Q: The target is phosphopantetheine adenylyltransferase from a Thermoprotei archaeon: MFKKVCLGGTFSIFHKGHKKLLLKASQLSRRLIVGVTSDEYAKSLRKCHPVEAFEKRVEKIKKFLETLQVSFKIVKLHDPYGPAVYDEELEAIVVSSETLPTALKINQVRRKKGLRPLTIYVVEWVLAENGLRYSSTAIWRGLVATS

The starting minibinder is: MIIIFEIELEDGEVRIFEFDIDENEEIKDAEEFIEKYKEYNEFKKYYEEYKKKGFKIKLSQENVKQ

A: Nothing here comes from an assay; every structure and every effect on binding is a model's prediction.

Q: Would E18D disrupt binding to the target?

A: Yes, predicted binding is weaker, so the starting sequence remains the working design. Glu18, on the binder's second strand, forms a salt bridge with target Lys24 and backbone hydrogen bonds with target Val122 and Glu124. With Asp18 the binder takes a different pose, and the residue meets target Asn107 and Arg111 instead. Aspartate keeps the charge but is one carbon shorter, so it may reach Lys24 poorly.

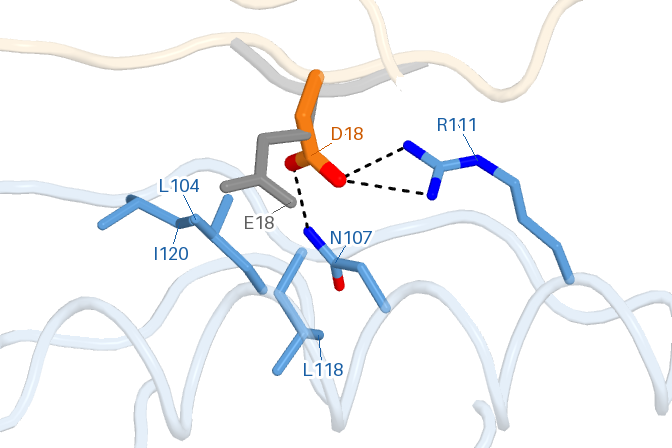
E18D with the two binders superimposed, showing the old side chain in gray, the new one in orange, and target residues including Leu104, Asn107 and Arg111 in blue. Only one of the repeated predictions is pictured each time, with dashes for its possible hydrogen bonds; a bond that most other predictions lack is treated as absent in the text.

Q: Does Y46M reduce the binder's affinity for the target?

A: Yes, predicted affinity falls sharply. Tyr46, on the binder's second helix, rests against Leu100 in a target helix. With methionine there, the model finds no reliable placement for the binder. A flexible chain may be a poor substitute for a broad, rigid ring, even though it is hydrophobic.

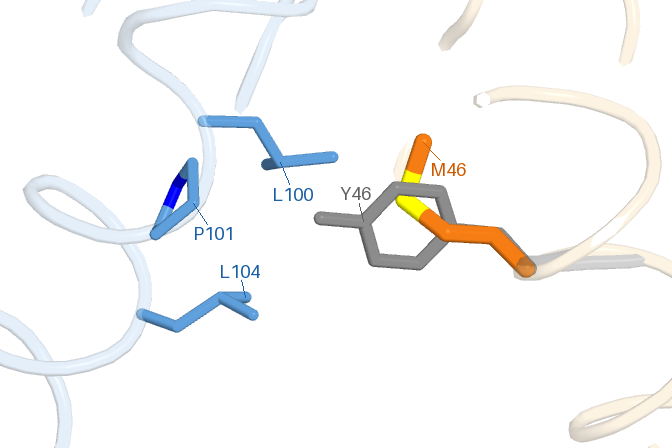
Y46M overlaid on the earlier pose, beside target Leu100, Pro101 and Leu104.

Q: What is the expected binding outcome of F17Y?

A: Probably much diminished binding. Phe17, on the binder's second strand, lies against target Leu100 and Val122, whereas the tyrosine variant has no dependable pose. The only addition is a hydroxyl, which may be costly to fit between side chains that offer it no hydrogen bond.

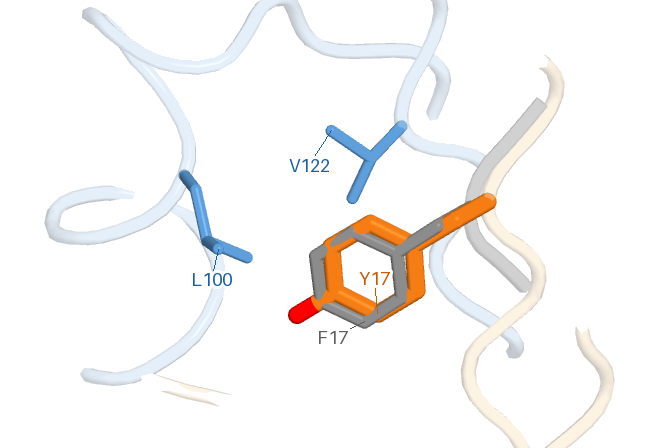
F17Y with target Leu100 and Val122.

Q: If the S60T variant were made, would it lose grip on the target?

A: Yes, its grip is predicted to loosen greatly, and its position on the target becomes uncertain. Ser60 sits on the binder's third strand and makes no consistent contact with the target, so the contacts do not explain this result.

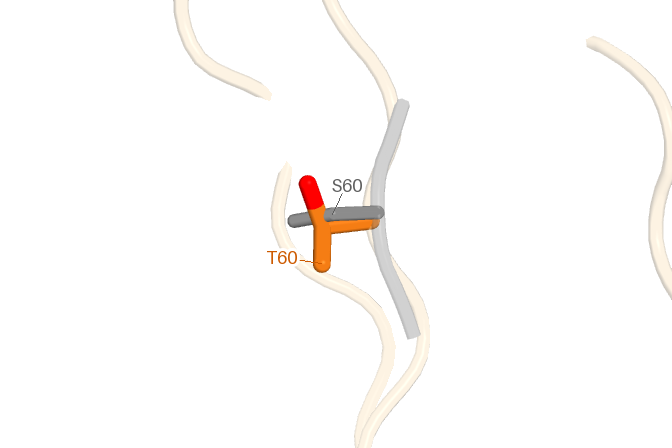
S60T overlaid on the earlier pose, with no target residue near enough to draw.

Q: Would Y46V disrupt binding?

A: Yes, modelled binding is severely disrupted. The binder gives up the ring that meets target Leu100 and can no longer be placed with confidence. Valine is short, and its branched shape is less suited to helices. Together with the methionine result, this suggests that hydrophobicity alone is not enough here.

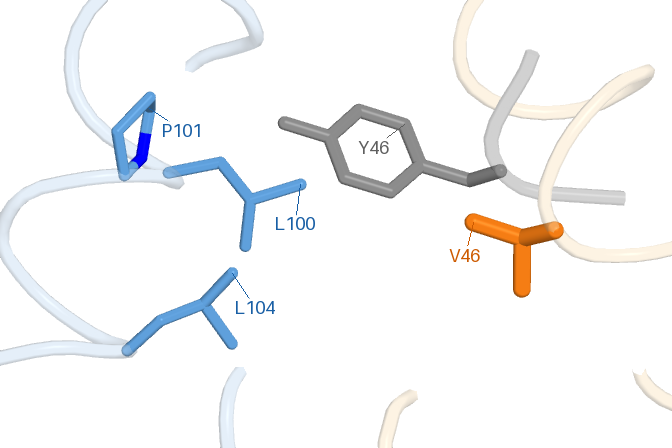
Y46V with target Leu100, Pro101 and Leu104.

Q: Does G12S reduce affinity?

A: Yes, computed affinity drops steeply. Gly12, at the start of the binder's second strand, has no lasting target contact, yet the serine variant lacks a reliable pose. Contacts give no explanation, though glycine may allow a backbone shape that serine adopts less easily.

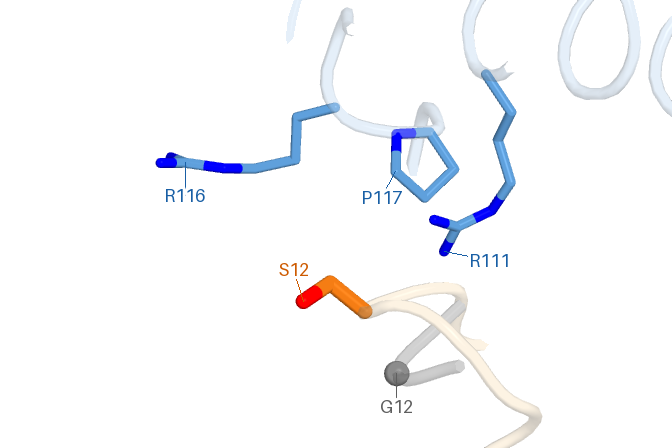
G12S overlaid on the earlier pose, near target Arg111, Arg116 and Pro117.

Q: What outcome is expected from E42Y?

A: Binding is predicted to improve, and this variant becomes the working design. Glu42, on the binder's second helix, touches and hydrogen-bonds to target Ser97 and forms a salt bridge with target Arg133. Tyr42 gives up those polar bonds, but lies against target Ser97 and Val122 and hydrogen-bonds to target Glu124. The ring plausibly covers this partly nonpolar surface better. Elsewhere, binder Arg15 now sits close to target Arg111, another positive charge.

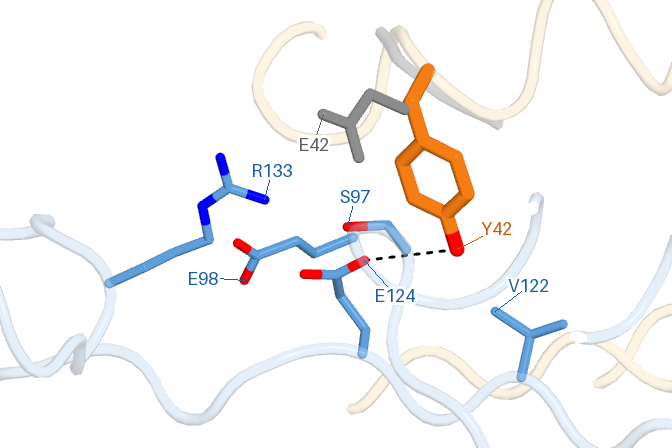
E42Y with target Ser97, Val122, Glu124 and Arg133.

Q: If I16S were added to that design, would it lose grip?

A: Yes, the predicted grip is far looser. Binder Ile16 pairs its backbone with Ile120 and Val122 on a target strand, while its side chain leans on target Tyr121. With Ser16 the pose changes and the residue has no stable target contact. Isoleucine favors strands and supplies nonpolar surface, and serine probably weakens both contributions.

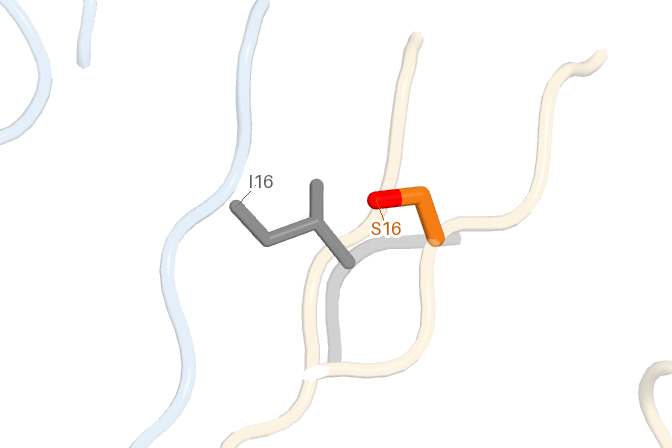
I16S with the two binders superimposed and no target residue near enough to draw.

Q: Would I16D disrupt binding to the target?

A: Yes, the model predicts a large loss. The binder again sits differently, and in place of isoleucine's strand pairing, Asp16 only grazes target Lys24 and Tyr121. Like serine, aspartate is polar and a poor strand former, and the nearby lysine apparently does not compensate.

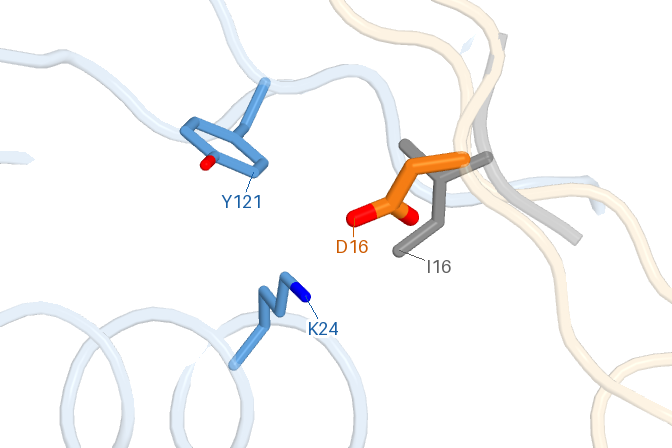
I16D with the two binders superimposed, near target Lys24 and Tyr121.

Q: Does E13R reduce the binder's affinity?

A: Yes, predicted affinity decreases greatly. In the working design, Glu13 on the second strand hydrogen-bonds to target Asn107, touches target Pro117 and forms a salt bridge with target Arg111. The arginine variant has no trustworthy pose. Reversing the charge likely turns attraction to Arg111 into repulsion.

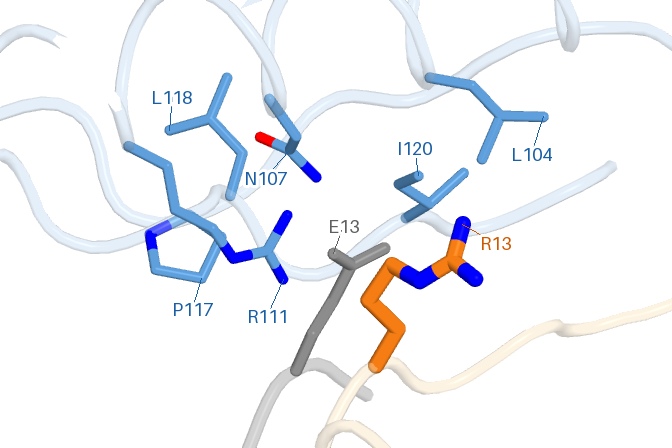
E13R with target Asn107, Arg111 and Pro117.

Q: What is the expected effect of Y42D?

A: Probably far weaker binding. Binder Tyr42 contacts target Ser97, Val122 and Glu124, while Asp42 keeps no regular partner. Binder Glu13 also stops resting against target Asn107, and binder Arg15 moves away from target Leu104 and Arg111. Aspartate seems too small to replace the ring, and its charge may be unwelcome near Glu124.

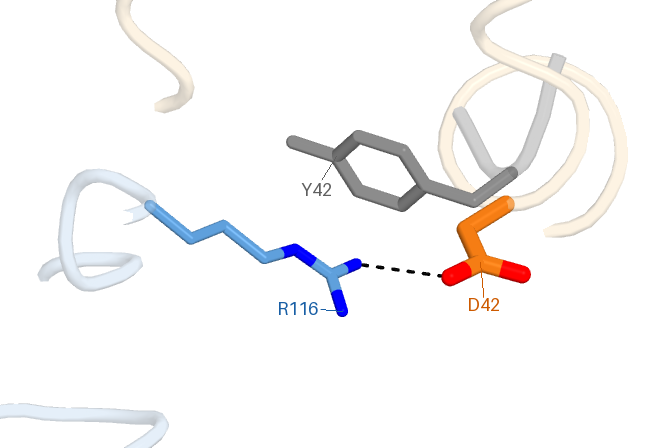
Y42D with the two binders superimposed, near target Arg116.

Q: If the F17L variant were made, would it lose grip on the target?

A: Yes, its grip is predicted to be much looser. Binder Phe17 rests against target Leu100 and Val122, and with leucine in its place the model cannot settle on a position for the binder. Leucine is still nonpolar, but it is smaller and lacks the flat ring. Since tyrosine also fares poorly, this spot seems to need both the shape of phenylalanine and its wholly nonpolar surface.

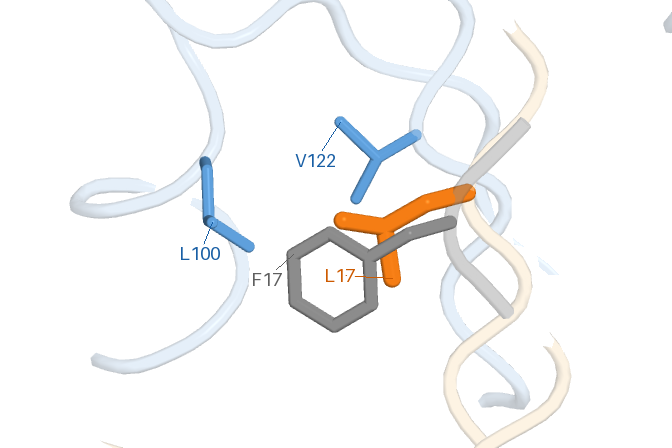
F17L with target Leu100 and Val122.

Q: Would E13Q disrupt binding to the target?

A: Yes, binding is expected to weaken. Binder Gln13 still touches target Pro117, but loses glutamate's hydrogen bond to target Asn107 and salt bridge to target Arg111. Binder Arg15 is no longer close to Arg111, yet that relief does not make up the difference. Since glutamine is nearly the same size as glutamate, the negative charge appears to matter.

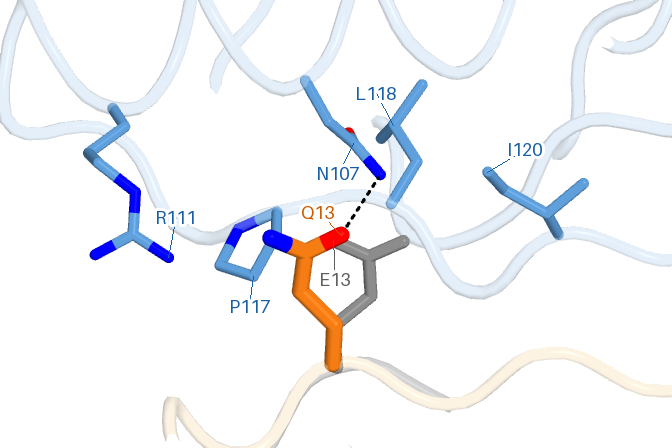
E13Q with target Asn107, Arg111 and Pro117.

Q: Does R15I reduce the binder's affinity?

A: No, affinity is predicted to increase, and the mutation joins E42Y in the working design. Arg15, on the binder's second strand, lies against target Leu104 and Ile120 but brings its charge near target Arg111. Ile15 keeps only the Ile120 contact. Binder Ile16 gains contact with target Thr119, and binder Glu18 now touches and hydrogen-bonds to target Tyr121. Meanwhile, binder Glu13 leaves target Pro117 and binder Tyr42 leaves target Val122. Removing the repulsion and adding a strand-favoring residue may together seat the strand better.

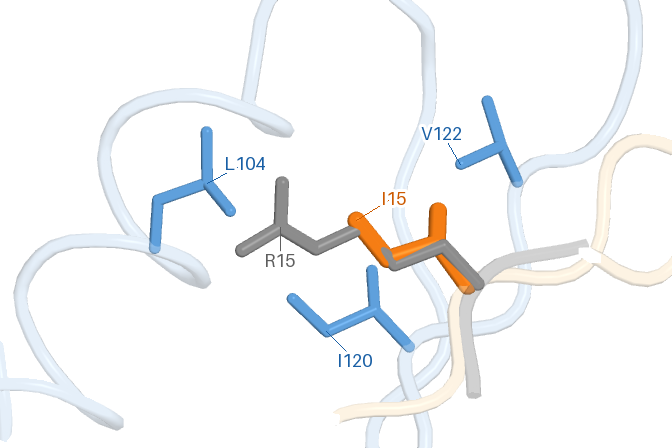
R15I with target Leu104, Ile120 and Val122.

Q: What is the expected outcome of E13K in this working design?

A: Modelled affinity falls a long way. Binder Glu13 hydrogen-bonds to target Asn107, whereas Lys13 touches target Pro117 and puts a positive charge near target Arg111. The contacts just gained with target Thr119 and Tyr121 also disappear. As with arginine at this position, repulsion is a likely cause.

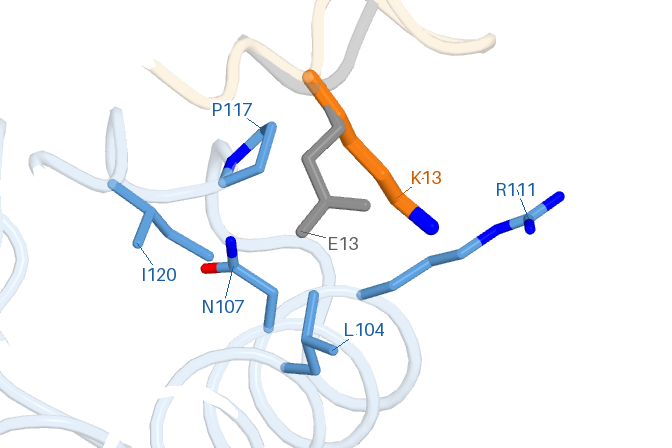
E13K with target Asn107, Arg111 and Pro117.

Q: Would a V14I variant lose grip on the target?

A: No, its predicted grip stays about the same, so the working design keeps Val14. Either residue on the binder's second strand touches target Thr119 and pairs its backbone with target Ile120. Both are branched and suit a strand, and the extra carbon seems to add little.

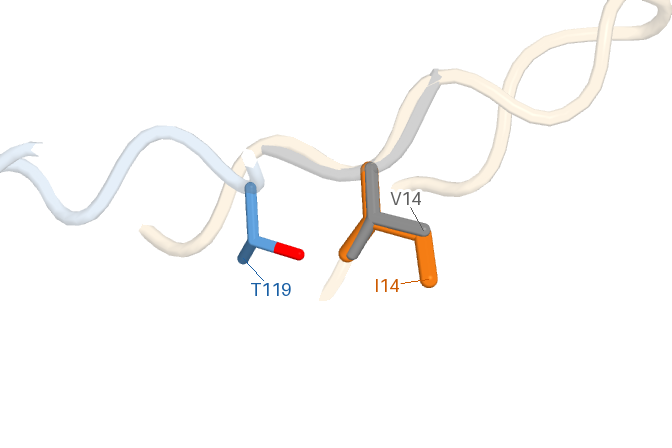
V14I with target Thr119.

Q: Would E18D disrupt binding now, alongside binder Ile15 and Tyr42?

A: Yes, predicted binding weakens greatly. Binder Glu18 engages target Lys24 and Tyr121, as well as the backbone of target Val122 and Glu124. As in the first step, the pose shifts and Asp18 ends up at target Asn107 and Arg111. Binder Asp11 loses its salt bridge to Arg111, and binder Ile16 and Tyr42 part from target Thr119 and Ser97, respectively. Glutamate's length may help hold the strand in place.

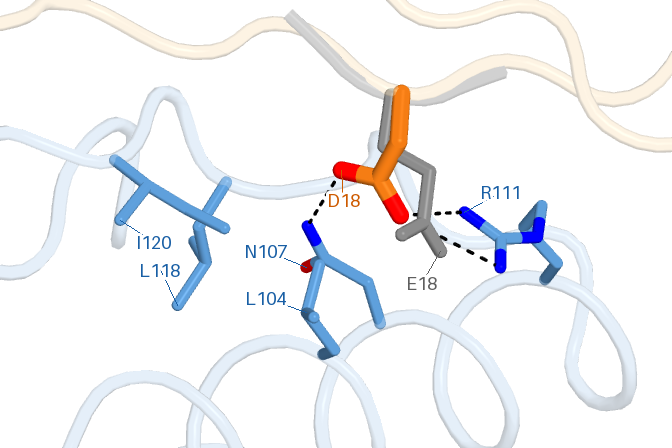
E18D with the two binders superimposed, near target Leu104, Asn107 and Arg111.

Q: Does Y42G reduce affinity for the target?

A: Yes, predicted affinity is far lower. Where binder Tyr42 rests against target Ser97, glycine only brushes it. Binder Glu13 regains contact with target Pro117, but binder Asp11 loses its salt bridge with target Arg111. The mutation removes the side chain altogether and may also destabilize the helix.

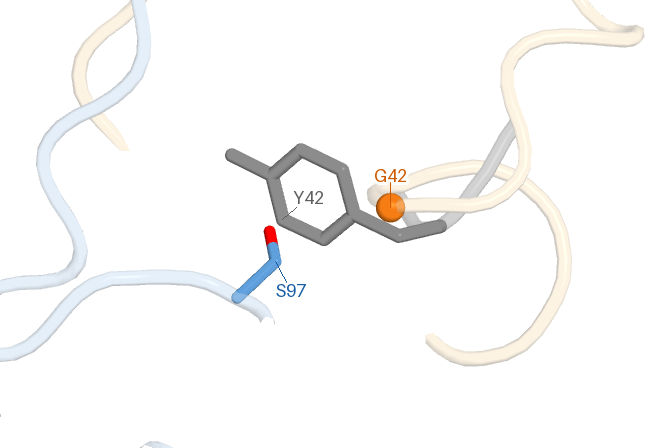
Y42G with the two binders superimposed, near target Ser97.

Q: Which design comes out best overall?

A: The one carrying R15I and E42Y, which has a confidently modelled interface and is predicted to bind far better than the start: MIIIFEIELEDGEVIIFEFDIDENEEIKDAEEFIEKYKEYNYFKKYYEEYKKKGFKIKLSQENVKQ

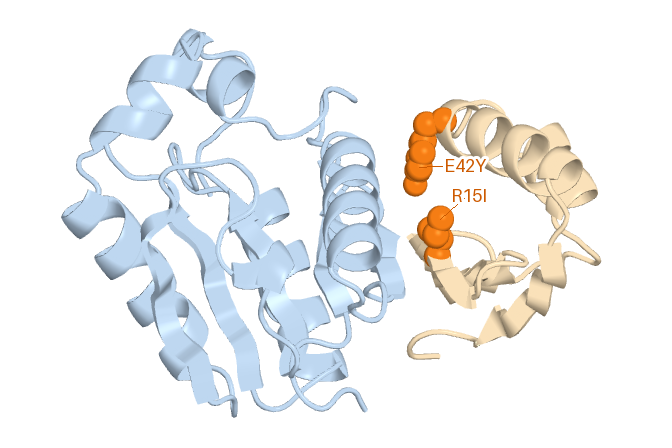
The whole complex, with the target pale blue, the binder pale orange, and the R15I and E42Y side chains as orange spheres.

Q: What does this target want from a binder?

A: The predictions favor a binder strand that pairs with the target's, using the backbone of binder positions 14, 16 and 18 against target Ile120, Val122 and Glu124. Along that binder strand they favor valine or isoleucine at 14, isoleucine at 15 and 16, and phenylalanine at 17 against target Leu100 and Val122. Acidic residues flank this nonpolar stretch: binder Asp11 and Glu13 face target Arg111 and Asn107, and binder Glu18 reaches target Lys24. On the binder's helix, tyrosine is preferred at 42 and 46, against target Ser97 and Leu100.

The predictions argue against positive charge near target Arg111 and, on the binder, against neutralizing Glu13, small polar residues at 16, replacing Phe17 with tyrosine or leucine, shortening Glu18, or removing the rings at 42 and 46. They also favor keeping binder Gly12 and Ser60, where even small mutations are costly although neither residue contacts the target consistently.